# Mutations in a minibinder against a bacterial DNA polymerase beta domain protein

The target is a region of a bacterial DNA polymerase beta domain protein, possibly a single domain of it. Its site is a helix and nearby loops, where exposed aromatic side chains lie among acidic ones.

Target sequence: MQGDGTSILMKLAEKVRNKYPQARVWLFGSHARGTATKESDLDICVVLPEVHPDDRLAVSDMAWEIGFDCDVHVSTIVVSERNFEEGPVSSSPLVETIRTEGIAA

Starting binder, 83 residues: HRISERRFLRKLRRIRKLAEKEGLMDDPKSREAVKKLLKALFDFRGGKVSAKKVLEAYEELAKFGFEAAEEVRRIIEEIIKEN

Predicted structure:
């Protein structure tokens, strides 16, 4: 049985929120569009109130474990709430893609 | 010189597929050894562990006595050299 991207998204979001209760977690990219191939990454954006280097490492480790369990590579980006909601990053192609086709956990 | 992220991930997937073909993913103990090796390679690329840690994880996996052990070792050595 093939794991679907939404199911994997929810598993990762649960793991992330266990450590970061205020995290917002988005699936985007080819899995969100329904155009993923067998080699496509699962593209995840994690939005935290603030972002520190240790937070990026922790999210990367969580994503790695979910990816191993589900036999998929999970690619993550971690952004602050301010960068996601305001400033030049909020108007970036990335954030626009998430708003247009992203799936929220 | 450092290989691309995509080439690195393909090498990790190759190791996992070899392990699956050998039945190593079907037993909890050997599956854990495969997980530890792949995690060590992931951490090695990120600079968190040394090549020694990777080779130690390989030796633990190799104790299961599988046919593809030498091919897995060669892939690991490629990753280490191309880091």

All structures and outcomes described here are computed predictions, and none has been measured in an experiment.

In the starting design, binder helix 2 lies against target W64 and F68, using R31, K35, L38, K39 and F42. Binder R31 also pairs with target D69, while K39 and the loop residue K48 pair with target D61. From helix 1, R6 reaches target D41, L9 rests on target H73, and R13 and R16 pair with target D71. Each candidate is made by mutating the running best and is compared with it.

Candidate 1. K17→R/D27→K changes a helix 1 residue and a loop residue, neither in steady contact with the target. The candidate is superior by the score and becomes the running best. R17 forms a salt bridge with target D71 and binder R16 gains packing against target F68, while binder R6 loses its bridge to target D41. K27 makes no lasting contact. Added positive charge plausibly suits this acidic site, but the two mutations are not separated here.

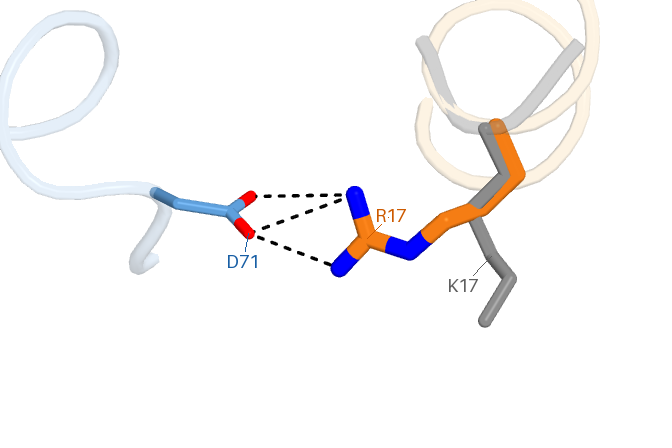
Binder K17→R beside target D71, with the old side chain in gray, the new one in orange and the target residue in blue. Dashes in these pictures mark polar contacts in a single prediction; the text follows the consensus of the predictions, so the two can differ.

Candidate 2. R16→I/K39→I replaces two basic residues with isoleucine. R16 bridges to target D71, hydrogen-bonds to the backbone of target F68 and lies against both; K39 pairs with target D61 and leans on target W64. By the score, the result is far inferior. No reliable binding pose emerges, probably because isoleucine can supply none of these polar interactions, though either mutation could be responsible.

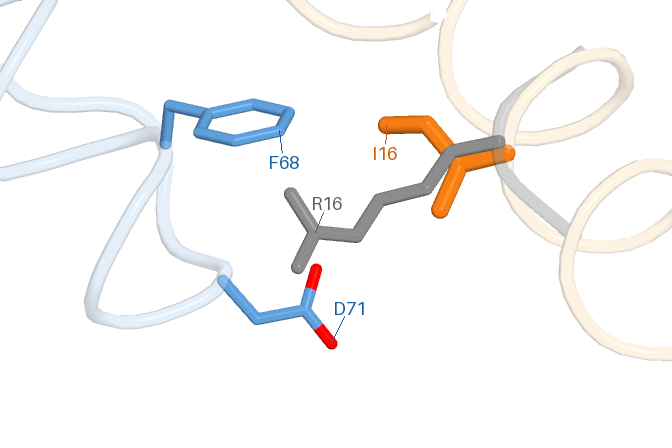
R16→I near target F68 and D71, overlaid on the earlier design's pose.

Candidate 3. In helix 2, R31→Q/K39→E alters an arginine resting on target F68 and the lysine that contacts target D61 and W64. This pair is far inferior by the score, and the binder's placement becomes uncertain. Glutamate at position 39 would face the like-charged D61, a likely penalty, although losing R31 may also matter.

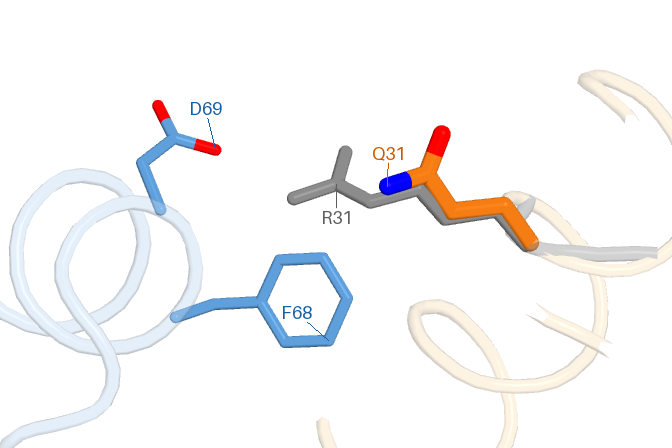
R31→Q with target F68 and D69, shown in the earlier design's pose.

Candidate 4. R16→V/F42→S removes the helix 1 arginine that engages target F68 and D71, along with the helix 2 ring that meets target W64. The score places the candidate as far inferior. Its contacts cannot be assigned with confidence. Small side chains presumably leave both aromatic residues of the target less covered, but each mutation's share is unknown.

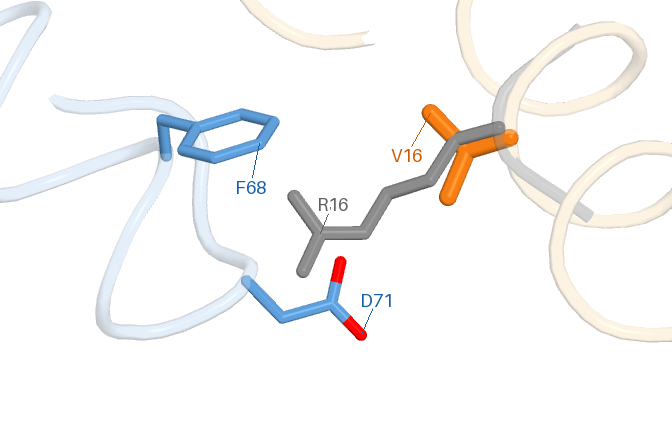
R16→V laid onto the earlier design's pose, next to target F68 and D71.

Candidate 5. K48→R exchanges the loop lysine, which forms a salt bridge with target D61, for another basic residue. It proves superior by the score and is carried forward. R48 lies against target L57 and does not retain the bridge. Arginine's longer reach and flat guanidinium group may offer useful packing here, while binder K39 still provides D61 with a partner.

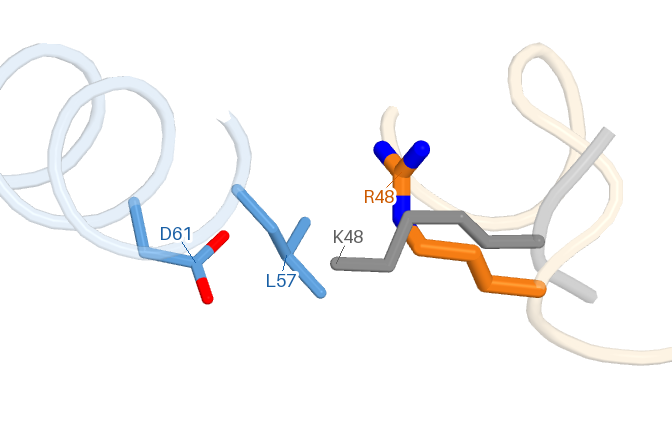
K48→R with target L57 and D61.

Candidate 6. E20→H/R31→Y changes a helix 1 glutamate lying near the like-charged target D71, and the arginine that touches target F68 and pairs with target D69. The combination is inferior by the score. H20 has no steady contact, and Y31 stays on F68 with a hydrogen bond to D69. Binder V34 gains contact with F68 and binder K35 bridges to D69, but binder R17 loses D71. The lost charge pairs may outweigh these gains and any relief of repulsion.

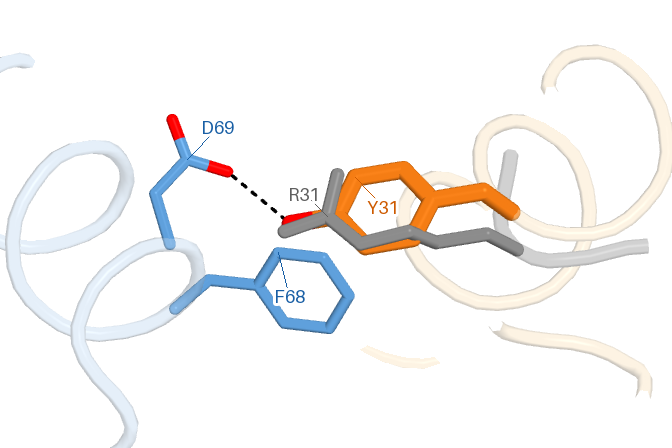
R31→Y beside target F68 and D69.

Candidate 7. K35→N shortens a helix 2 lysine that lies against target W64, E65 and F68 and forms a salt bridge with E65. This single mutation is far inferior by the score, leaving no dependable pose. Lysine seems to do two jobs, covering the rings with its hydrocarbon stem and meeting an acid with its tip. Asparagine is poorly suited to either.

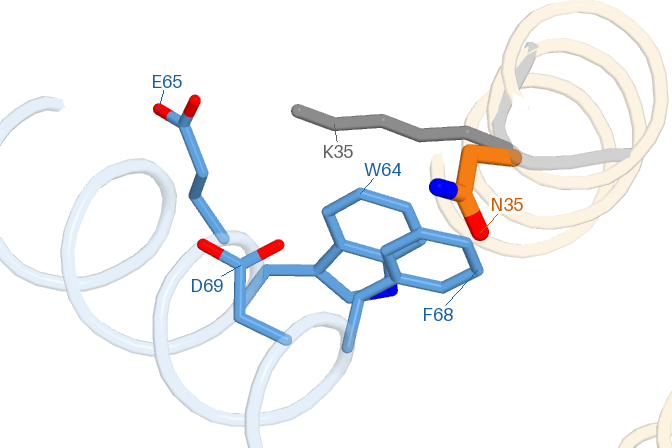
K35→N among target W64, E65, F68 and D69, overlaid on the earlier design's pose.

Candidate 8. R16→N/K39→V puts a short amide in place of the arginine at target F68 and D71, and a branched hydrophobe in place of the lysine at target D61 and W64. Against the running best, it is far inferior by the score. The complex is not confidently modelled. Both replacements lack length and charge, a probable cause that cannot be assigned to one position.

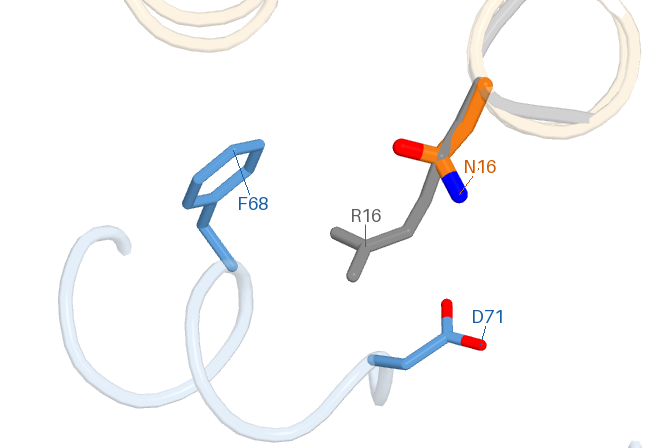
R16→N with target F68 and D71, placed in the earlier design's pose.

Candidate 9. R31→K keeps the positive charge at a helix 2 position that contacts target F68 and pairs with target D69. The lysine version is inferior by the score. K31 still touches F68, but the salt bridge is gone. Charge alone appears insufficient, and arginine's reach and geometry may be what allow both contacts at once.

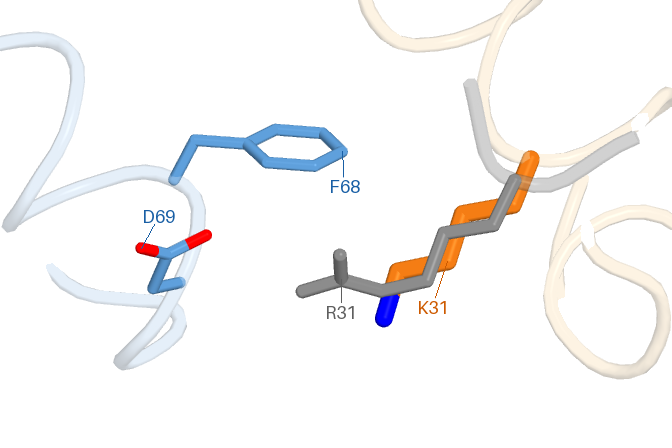
R31→K next to target F68 and D69.

Candidate 10. K39→Q substitutes a neutral, fairly long side chain for the lysine that bridges to target D61 and lies on target W64. The outcome is far inferior by the score, with no trustworthy pose. Changing position 39 is thus enough by itself to cause a large drop, most likely through loss of the charge facing D61. The same loss could account for candidates 2, 3 and 8.

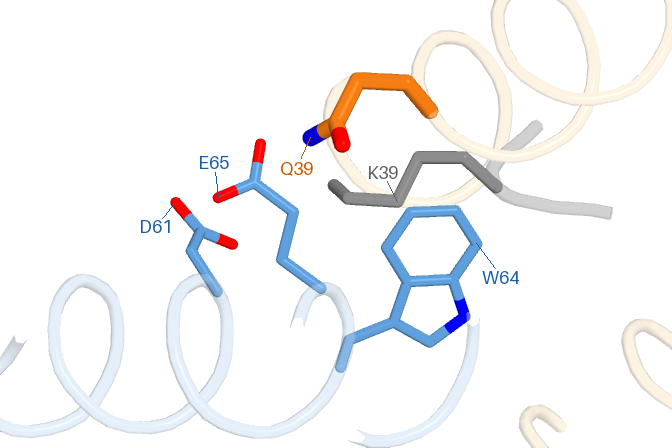
K39→Q with target D61, W64 and E65.

Candidate 11. K35→E reverses the charge of the residue that spans target W64 and F68 and pairs with target E65. By the score it is far inferior, and the binder has no well-defined position on the target. A carboxylate would probably be repelled by E65. Since neutral asparagine also fares badly, the absence of lysine may be reason enough.

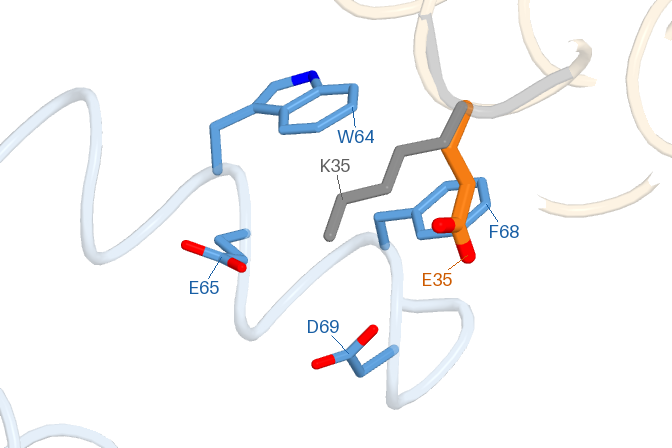
K35→E in the earlier design's pose, with target W64, E65, F68 and D69.

Candidate 12. L12→T/R45→F alters one residue in helix 1 and one in helix 2, neither of which touches the target consistently. The candidate is superior by the score, and both mutations enter the running best. Neither T12 nor F45 gains a steady contact, so the interface does not explain the improvement.

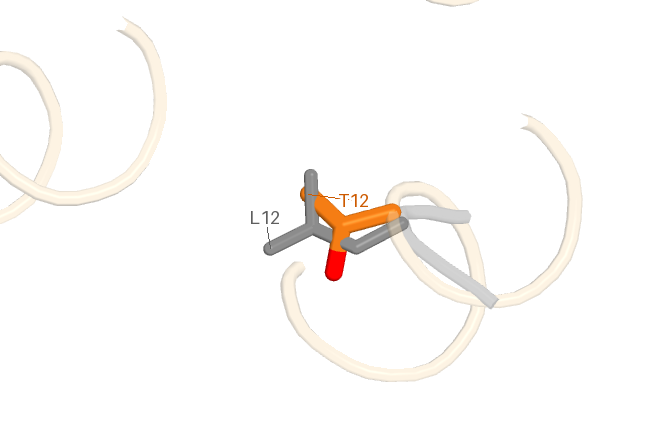
L12→T, with no target residue near enough to be drawn.

Candidate 13. F42→I replaces the helix 2 ring lying against target W64 with a branched aliphatic side chain. The change is inferior by the score. I42 still reaches W64, which suggests that the kind of contact matters: a broad, flat phenyl ring probably fits the tryptophan better than isoleucine does.

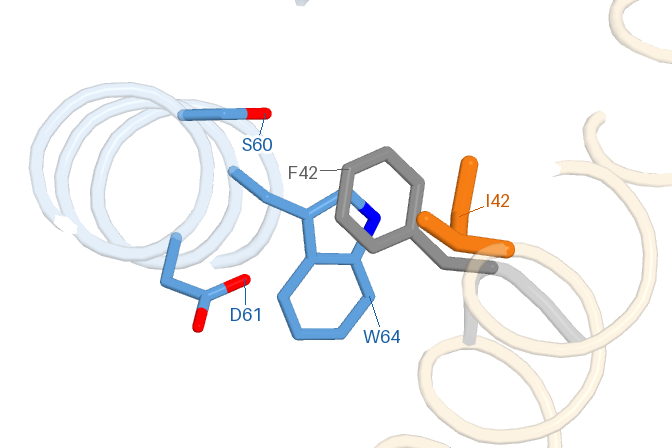
F42→I beside target S60, D61 and W64.

Candidate 14. F45→R restores the original residue at a helix 2 position with no steady target contact, leaving T12 in place. The two designs are about level by the score, and the running best keeps F45. R45 likewise finds no partner. This reversion points to L12→T as the source of the gain in candidate 12, perhaps through an effect within the binder.

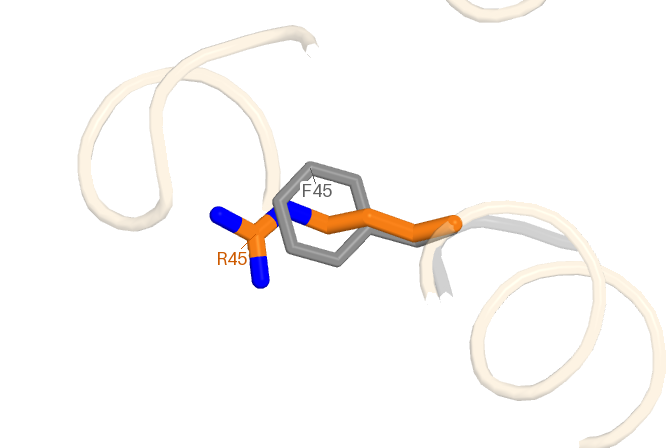
F45→R, with no target residue close enough to show.

Candidate 15. L38→A/F42→N reduces the hydrophobic face of helix 2, where L38 touches target W64 and F68, and F42 touches W64. The double mutant is inferior by the score. Both new residues keep those partners. Binder R16 and R31 lose their packing against F68, while binder V34 gains it and binder K35 bridges to target D69. Smaller side chains probably cover the rings less fully, though neither mutation is tested alone.

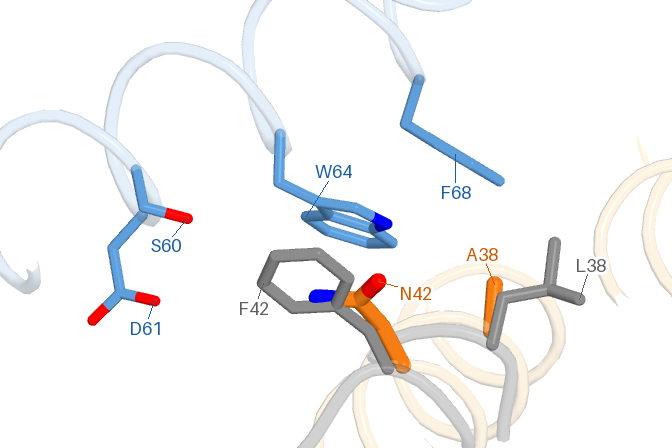
L38→A/F42→N with target S60, D61, W64 and F68.

Candidate 16. R17→K returns the helix 1 arginine that pairs with target D71 to lysine. The score is essentially unchanged, and R17 stays. K17 has no steady contact, so this bridge appears dispensable, perhaps because binder R16 already serves D71. The gain in candidate 1 may therefore owe more to D27→K, although the design has since changed elsewhere.

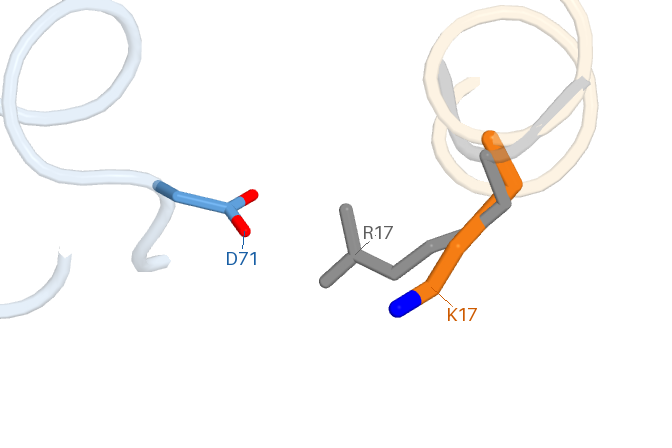
R17→K near target D71.

Candidate 17. K39→A trims the lysine at target D61 and W64 to a methyl group. The alanine variant is far inferior by the score and yields no reliable pose. Every replacement tried at this position removes the positive charge, which supports the inference that pairing with D61 is central.

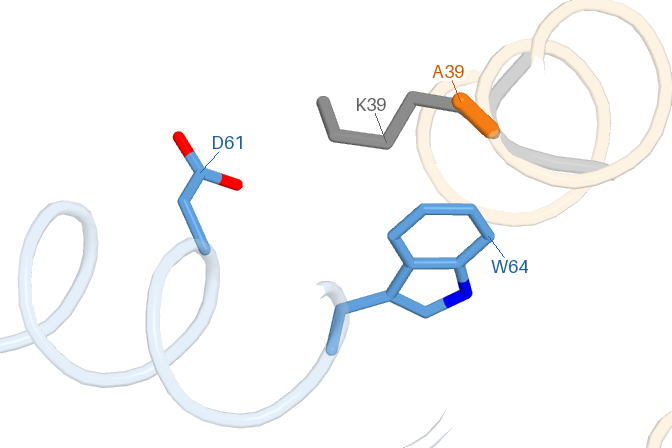
K39→A with target D61 and W64, overlaid on the earlier design's pose.

Candidate 18. L9→M/L38→E changes the helix 1 leucine on target H73 and the helix 2 leucine on target W64 and F68. Together the mutations are far inferior by the score, and the bound arrangement is uncertain. A carboxylate against aromatic rings in acidic surroundings is the likelier cause, but an effect of methionine cannot be excluded.

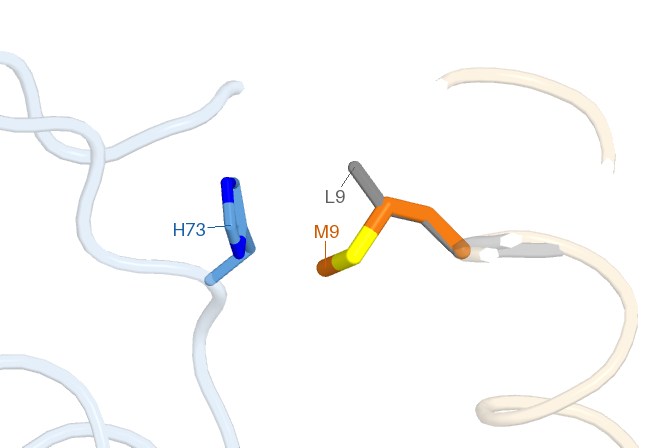
L9→M beside target H73, shown in the earlier design's pose.

The overall best is candidate 12, which carries L12→T/K17→R/D27→K/R45→F/K48→R. It is far superior to the starting design by the score, and its interface is predicted with confidence.

Final sequence: HRISERRFLRKTRRIRRLAEKEGLMDKPKSREAVKKLLKALFDFFGGRVSAKKVLEAYEELAKFGFEAAEEVRRIIEEIIKEN

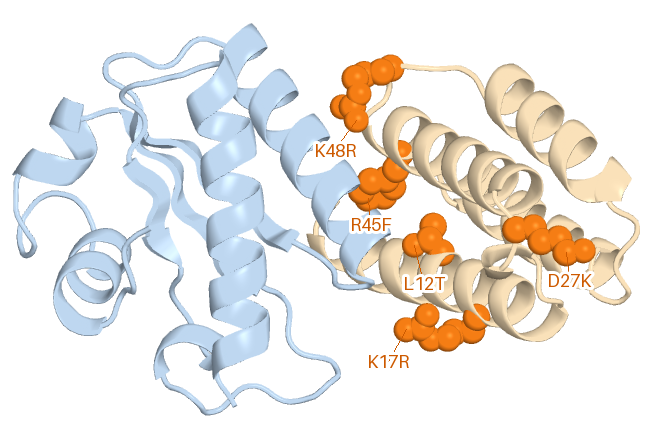
The whole final complex, with the target in pale blue, the binder in pale orange and side chains that differ from the start as orange spheres.

The predictions favor a binder that covers target W64 and F68 with hydrophobic side chains and meets the surrounding acids with long, basic ones. The clearest requirements are binder K35, lying across both rings and pairing with target E65, and binder K39, resting on W64 and pairing with target D61. Arginine is preferred to lysine at binder position 31, where it reaches target D69, and at 48, where it meets target L57. Phenylalanine is the best residue tried at 42. Binder R16, at target F68 and D71, and L38, on both rings, also appear worth keeping, though they are only mutated alongside other residues. Outside the contacts, T12 and possibly K27 seem helpful, while the residues compared at 17 and 45 are nearly interchangeable.

The predictions disfavor neutral or acidic replacements at binder positions 35 and 39 and, less certainly, small or polar side chains at 38 and 42. An extra salt bridge does not by itself improve predicted binding: the basic residues that matter most both pair with an acid and lie against an aromatic ring.